A shallow protein surface offers little room to bury a side chain, and any polar group that a binder covers there must be compensated for the water it loses. That was the problem posed by this site on bacterial thioredoxin, where loops containing glycine, proline and tryptophan lay beside a strand and a charged helix.

Target sequence: MNEPININEASFERAVIQSPIPVLVDFWAPWCGPCKMIGPVLEEIAKEGDGRYRVTKVNVDDDPALQQRFEIRGVPTLLFFSGGQLRDQIVGAAAKKVIVEKLENLLASAASSAAPL

Starting minibinder, 74 residues: GNPPSYIDFTHEFEVDGETFTVANALDEDADEVVVVFWVRTRKGRKYEITVKARKVRGRDLEARTKKIERLDDQ

The two are predicted to dock like this:
Amino acid sequence: MNEPININEASFERAVIQSPIPVLVDFWAPWCGPCKMIGPVLEEIAKEGDGRYRVTKVNVDDDPALQQRFEIRGVPTLLFFSGGQLRDQIVGAAAKKVIVEKLENLLASAASSAAPL
Amino acid sequence: GNPPSYIDFTHEFEVDGETFTVANALDEDADEVVVVFWVRTRKGRKYEITVKARKVRGRDLEARTKKIERLDDQ
């Protein structure tokens, strides 16, 4: 997985909740100027993560069910999932360093919980 | 242990009679962050929101809404 994956209500459970790795979910809208600013950042993060975490995108105009489920009222909104649970969030554009560190922290926490093999 | 290299914050504001919350983070190496995002109210109106957060003491932040600008006629 080296690029962001578009998802919707039908794919959300498998792609996000049942994911064995941390998942970033970008809620965005076509009418959203600031969403364009983080698009390239998310592409870089997906490429650099290379299977260690998953980057996904939800178009809120096409998916009122997910928007309502997570009470998304502003865009862009980044939700951070690990172990099927919402762990963190960012509303608005954010620095790549901040987004990556939040993902790496979730990845590190998951590795500790799995215990040494 | 090791504190994160960012400082989380939240900020509440009101527009069009509705309360919204922004959640973002300041890079520890920065003095301030300007967060820009768009909201759609229940009345269907769209606004660009600008929030500024800055360090006031150590890792304590103060956040303020700097701008609320209506974006469309829908």
């Amino acid at each position: 997985m080296n690029e962001p994956i578009n998802i919707n209500e039908a794919s959300f459970e498998r792609a996000v909740i049942q994911s064995p790795i941390p998942v970033l979910v970008d809620f965005w809208a076509p009418w959203c100027g600031p969403c364009k600013m983080i698009g390239p950042v998310l592409e870089e993060i997906a490429k650099e993560g290379d299977g260690r975490y998953r980057v996904t995108k939800v178009n809120v105009d096409d998916d009122p069910a997910l928007q309502q489920r997570f009470e998304i009222r502003g865009v862009p909104t980044l939700l951070f999932f690990s172990g099927g649970q919402l762990r963190d969030q960012i509303v608005g554009a954010a620095a790549k360093k901040v987004i990556v560190e939040k993902l790496e922290n979730l990845l590190a926490s998951a590795a500790s919980s799995a215990a040494p093999l | 242990g090791n504190p994160p290299s960012y400082i989380d914050f939240t900020h509440e504001f009101e527009v069009d009679g509705e309360t919204f919350t922004v959640a973002n983070a300041l890079d520890e190496d920065a003095d301030e962050v300007v967060v820009v995002f768009w909201v759609r109210t229940r009345k269907g109106r769209k606004y660009e929101i600008t929030v500024k957060a800055r360090k006031v003491r150590g890792r304590d932040l103060e956040a303020r809404t700097k701008k609320i600008e209506r974006l469309d006629d829908q």

Every judgment of binding here came from computed interface scores rather than experiments, and the structures were likewise predictions. Each candidate added mutations to the running best binder and replaced it only by scoring above it.

## Candidate 1: A23W

A23W scored level with the starting design and was not kept. Ala23, on the binder's second strand, made a backbone-to-backbone hydrogen bond with target Val91. Tryptophan preserved that bond and added packing against target Gln89 and Val91, but the extra contact brought no predicted gain.

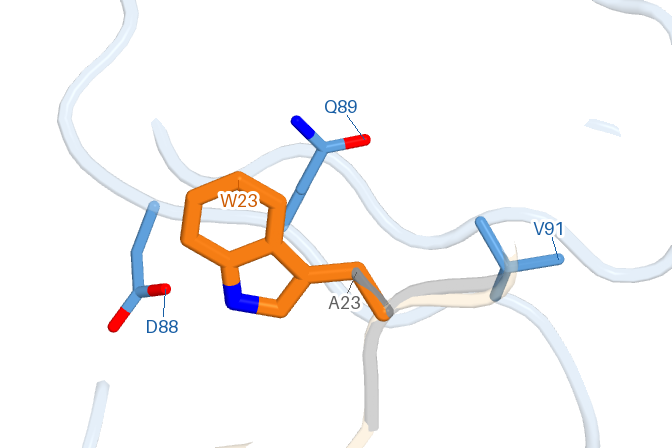
A23W near target Asp88, Gln89 and Val91, with the old side chain gray, the new one orange and target residues blue. Only one of the repeated predictions is pictured each time, with dashes for its possible hydrogen bonds; the text follows the consensus of the predictions, so the two can differ.

## Candidate 2: N24I/V36W

N24I/V36W scored far below the running best. On the second strand, binder Asn24 had hydrogen-bonded to the backbone of target Val91 and Ala93, whereas isoleucine found no lasting contact. On the third, binder Trp36 extended valine's packing on target Pro34 to Gly33 and Met37. Isoleucine's side chain cannot hydrogen-bond, a plausible cause of the drop, though the bulky tryptophan may have contributed.

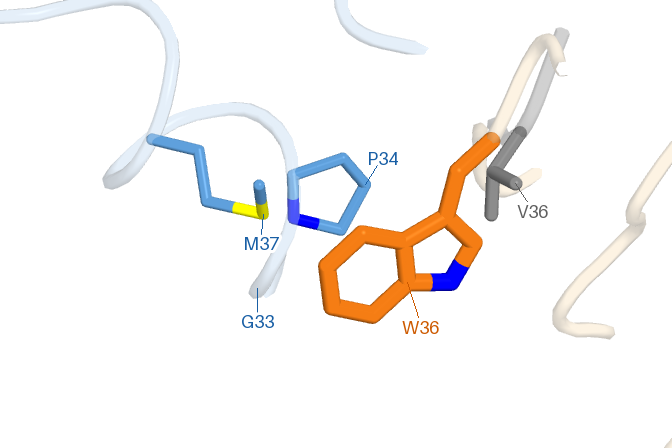
V36W beside target Gly33, Pro34 and Met37.

## Candidate 3: E18R/A23E

E18R/A23E scored below the running best. Glu18, on the binder's second strand, had formed a salt bridge with target Arg73, and arginine put like charges together instead. Binder Glu23 kept the backbone bond to target Val91 while packing against and hydrogen-bonding to Gln89. The charge reversal seemed the likelier liability, even though binder Arg42 no longer sat close to target Arg73.

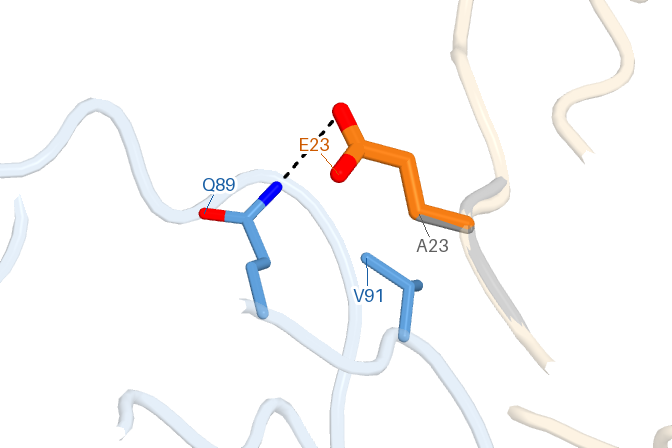
A23E with target Gln89 and Val91.

## Candidate 4: F37L

F37L scored above the running best and replaced it. Phe37, on the binder's third strand, had rested on target Val91 and Gly92; leucine only grazed these, along with Pro34 and Val75.

Nearby, binder Val36 gained a backbone-to-backbone hydrogen bond with target Ala93, and packing on target Val91 passed from binder Val22 to Ala23. Binder Tyr6 lost contact with target Val98. The smaller side chain may have let the backbones settle together, showing why a mutation's neighbours deserve inspection too.

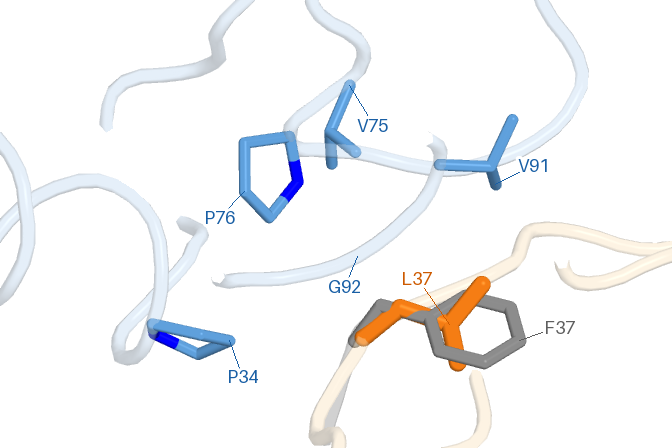
F37L among target Pro34, Val75, Pro76, Val91 and Gly92.

## Candidate 5: N24Q/D27N

With N24Q/D27N, the design scored below the running best. Binder Gln24 still bonded to the backbone of target Val91 and Ala93, adding a bond to Gly92 and packing on Ile90. Further along the second strand, binder Asn27 touched target Lys97 but lacked aspartate's salt bridge to it. Either the lost charge or the cost of ordering a longer amide could have outweighed the new contacts.

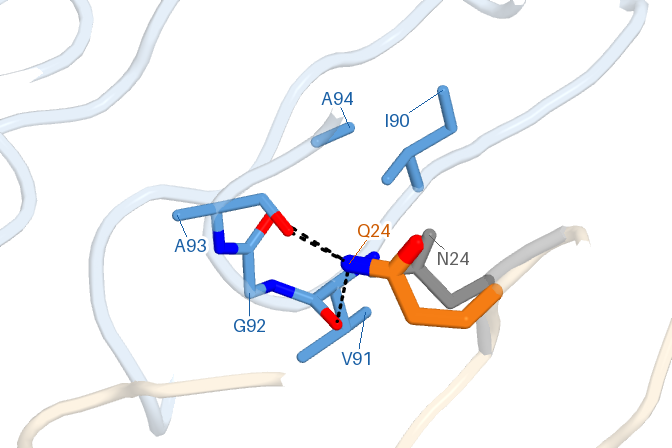
N24Q alongside target Ile90 through Ala94.

## Candidate 6: D8E

D8E scored about even with the running best and was set aside. On the binder's first strand, either acid formed a salt bridge with target Lys102 while lying near the like-charged Asp88. Binder Tyr6 and Ala25 gained packing on target Val98, but contacts with target Asn105, Gln89 and Trp31 were lost elsewhere. The longer acid apparently offered no net advantage.

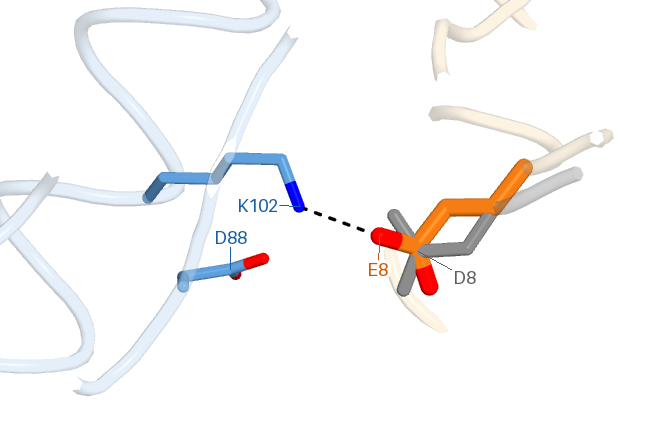
D8E with target Asp88 and Lys102.

## Candidate 7: Y6L/A23V

Y6L/A23V scored above the running best, and both mutations were carried forward. On the first strand, binder Tyr6 had lain against target Glu101 and Lys102 and hydrogen-bonded to Asn105. Leucine gave up that bond, kept the packing and also reached target Val98. Binder Val23 retained alanine's contacts with target Gln89 and Val91, while binder Asp29 lost its salt bridge to target Lys97.

Leucine may have fitted the helix's nonpolar atoms better, and valine generally favors strands, but neither mutation was tested alone.

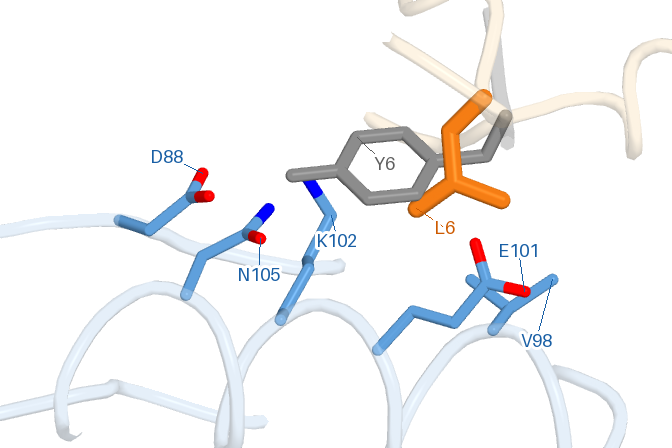
Y6L near target Val98, Glu101, Lys102 and Asn105.

## Candidate 8: L37A/K46E

L37A/K46E scored below the running best. Binder Leu37 had brushed target Pro34, Gly74, Val75, Val91 and Gly92; alanine brushed only Val75 and Gly92. On the fourth strand, binder position 46 packed against target Trp31 with either charge. Alanine may have left a gap, or glutamate may have suited the electron-rich indole less well than lysine.

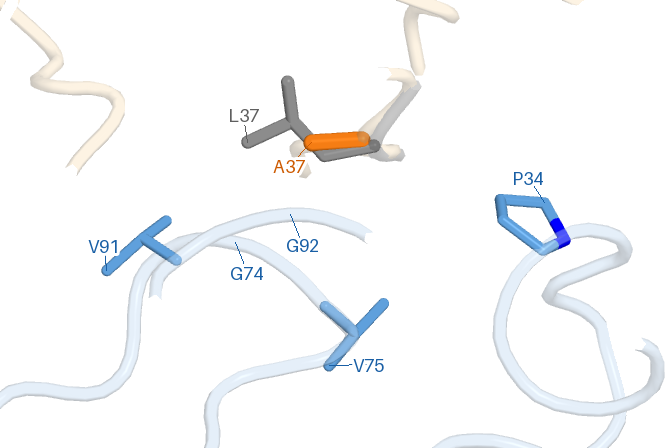
L37A among target Pro34, Gly74, Val75, Val91 and Gly92.

## Candidate 9: F20N/E48H

F20N/E48H scored on a par with the running best, which stayed in place. Phe20, on the binder's second strand, had leaned against target Arg73, and asparagine substituted a hydrogen bond. Arginine can partner both rings and amide oxygens, so this may have been an even trade. Binder position 48, on the fourth strand, had no consistent target contact before or after.

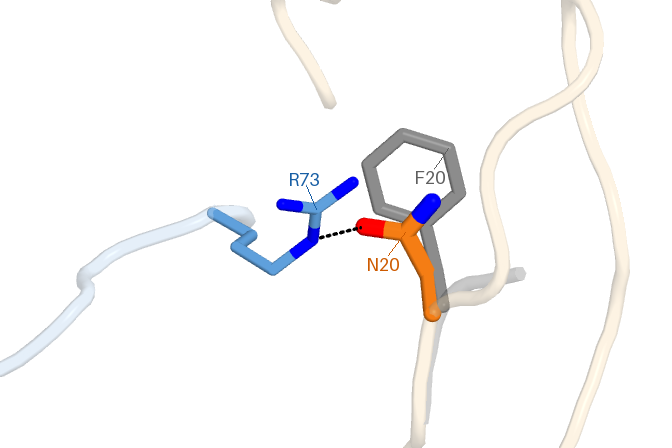
F20N beside target Arg73.

## Candidate 10: N24I/L37V

N24I/L37V scored far below the running best. The binder could not be placed reliably, so its new contacts were unknown. The mutations removed the binder amide that had bonded to the backbone of target Val91 and Ala93, and shortened binder Leu37. N24I had also accompanied the large drop in candidate 2, which cast suspicion on it without isolating it.

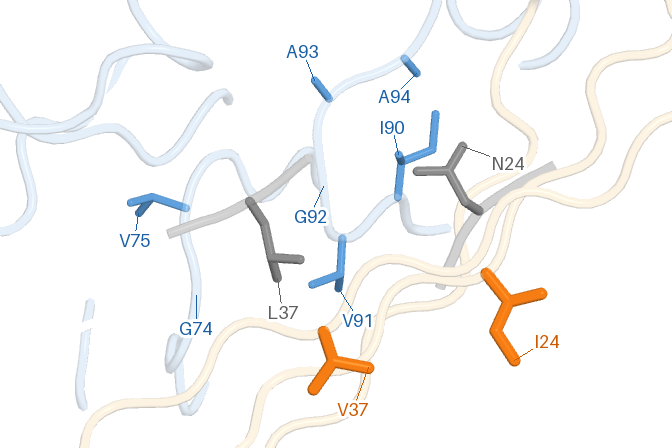
N24I/L37V laid onto the earlier design's pose, near target Gly74, Val75 and Ile90 through Ala94.

## Candidate 11: L6F/E18R

The L6F/E18R candidate scored below the running best. Binder Phe6 kept leucine's contacts with target Val98 and Glu101 but exchanged Lys102 for Lys97. Binder Arg18 lay against target Arg73, replacing the salt bridge with like charges, and binder Asn24 lost its bond to target Val91. Repulsion would fit both this result and candidate 3, although another mutation was present each time.

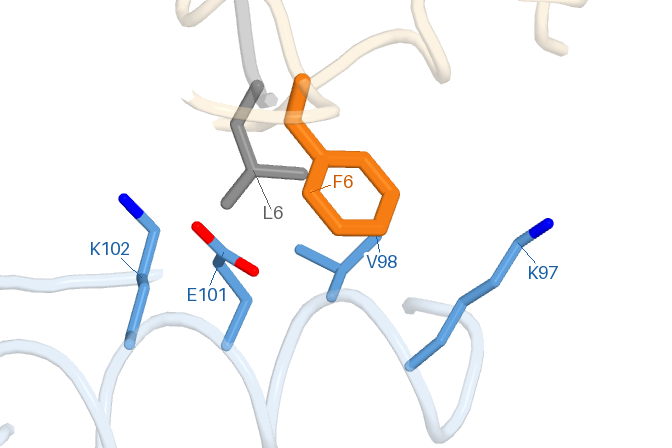
L6F with target Lys97, Val98, Glu101 and Lys102.

## Candidate 12: V35Q/V36L

V35Q/V36L scored below the running best. On the third strand, binder Val35 had packed against target Gly92, whereas glutamine only skimmed Val91 through Ala93. Binder Leu36 maintained valine's contacts with target Pro34 and Ala93. Binder Leu37 packed more closely on target Gly74, Val75 and Val91, but binder Asn24 lost its bond to that Val91. Removing strand-favoring valines may have disturbed the local alignment.

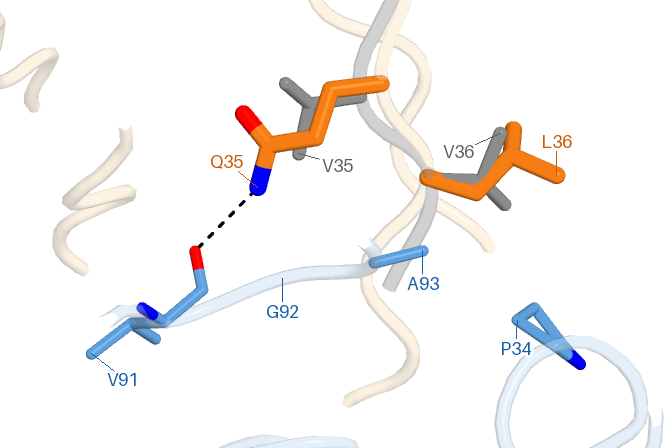
V35Q/V36L near target Pro34, Val91, Gly92 and Ala93.

## Candidate 13: W38A/V39I

W38A/V39I scored above the running best and took its place. On the third strand, binder Trp38 had covered target Trp31, Cys32, Gly33 and Pro34. Alanine packed only on Trp31 and Cys32 but kept the backbone-to-backbone bond with target Val75. Binder Ile39 traded valine's packing on target Gly74 for glancing contact with Trp31, Arg73 and Gly74.

These thinner contacts did not explain the gain. Relief of crowding was one possibility, but the credit could not be divided between the mutations.

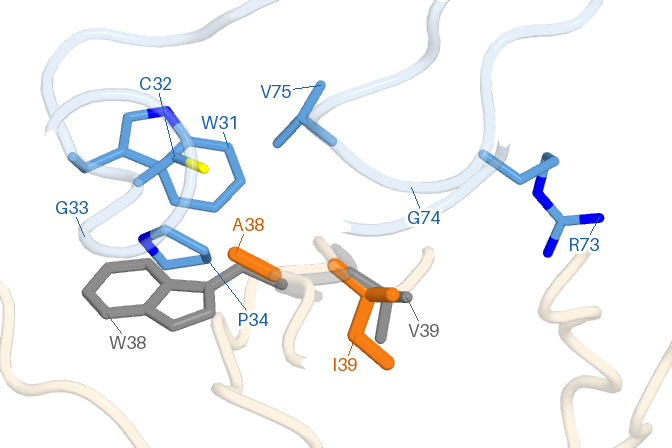
W38A/V39I with target Trp31 through Pro34 and Arg73 through Val75.

## Candidate 14: P3Y/E18Y

P3Y/E18Y scored about the same as the running best and was not adopted. In the binder's opening loop, Tyr3 lost proline's packing on target Asn105. Binder Tyr18 hardly reached target Arg73, ending the salt bridge, while binder Arg42 no longer lay near that arginine. Reduced repulsion may have offset the loss, or the bridge may have been dispensable.

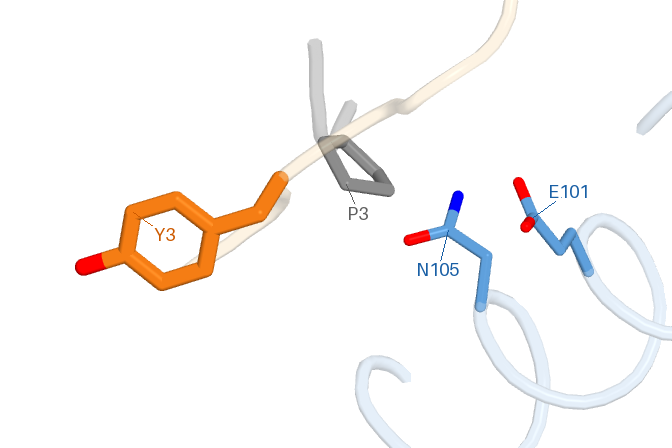
P3Y with target Glu101 and Asn105.

## Candidate 15: E48L/L71K

With E48L/L71K, the design scored below the running best. Binder Glu48 had grazed target Gly33 and Pro34, and leucine packed against Pro34. In a loop near the binder's end, Lys71 lost leucine's faint contact with target Trp31. These small differences left the decline unexplained.

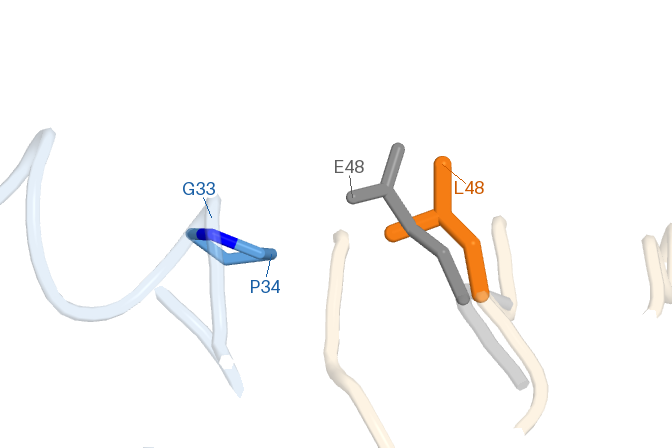
E48L beside target Gly33 and Pro34.

## Candidate 16: P4D/A38N

P4D/A38N scored level with the running best and was dropped. Binder position 4, in the opening loop, made no stable target contact in either form. Binder Asn38 kept alanine's packing on target Trp31 and Cys32, added Pro34 and preserved the backbone bond to Val75. The position thus appeared to tolerate a modest polar side chain.

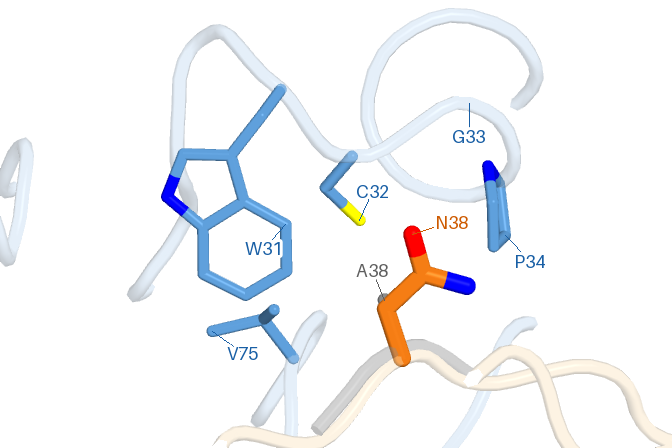
A38N near target Trp31 through Pro34 and Val75.

## Candidate 17: P3L/D8N

P3L/D8N scored roughly even with the running best, which was retained. Binder Leu3 lost proline's contact with target Asn105, and binder Asn8 replaced the salt bridge to target Lys102 with a hydrogen bond. A neutral polar partner apparently sufficed for that lysine.

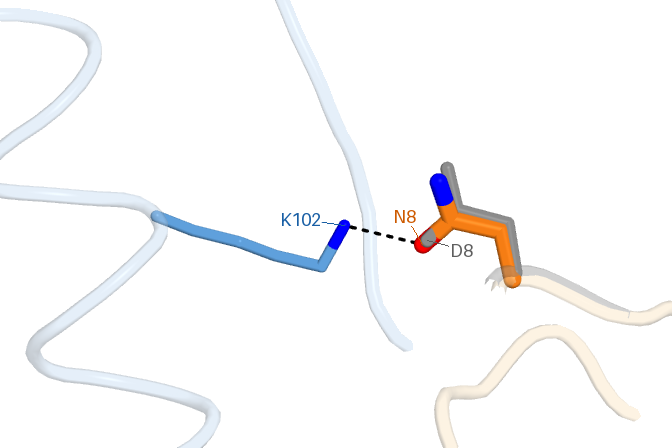
D8N beside target Lys102.

## The overall best

Candidate 13 was the overall best, carrying Y6L/A23V/F37L/W38A/V39I. It scored far above the starting design, and its interface was predicted with confidence.

Final sequence: GNPPSLIDFTHEFEVDGETFTVVNALDEDADEVVVVLAIRTRKGRKYEITVKARKVRGRDLEARTKKIERLDDQ

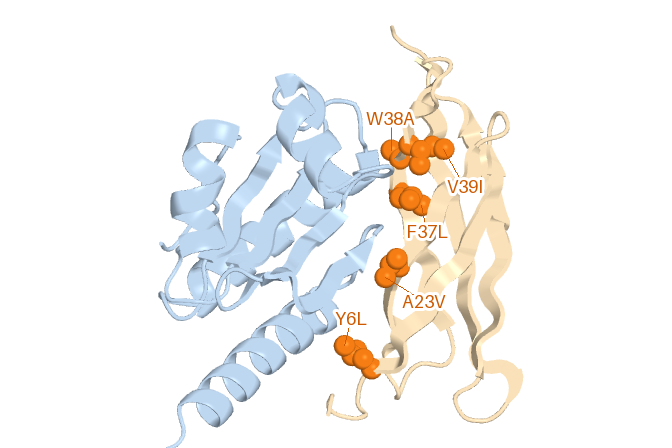
The final complex, with the target pale blue, the binder pale orange and side chains that differ from the start as orange spheres.

## What this target wanted

The predictions favored a binder that satisfied the target's backbone. Binder positions 23, 36 and 38 paired their main chains with target Val91, Ala93 and Val75, respectively, while binder Asn24 supplied a short amide to target Val91 and Ala93.

Around those bonds, the favored binder side chains were aliphatic: leucine at 6 and 37, valine at 23, 35 and 36, and alanine at 38 together with isoleucine at 39. Among the gains, only that of F37L was isolated. Binder Glu18, Asp27 and Asp8 met target Arg73, Lys97 and Lys102, respectively, although neutral replacements were tolerated at 8 and 18.

The predictions argued most strongly against isoleucine at binder position 24, and also against arginine at 18, both judged from paired mutations. Candidates that shrank Leu37 further, neutralized Asp27 or replaced Val35 and Val36 in the binder also lost ground, with the same caveat. Adding aromatic bulk never raised the predicted binding.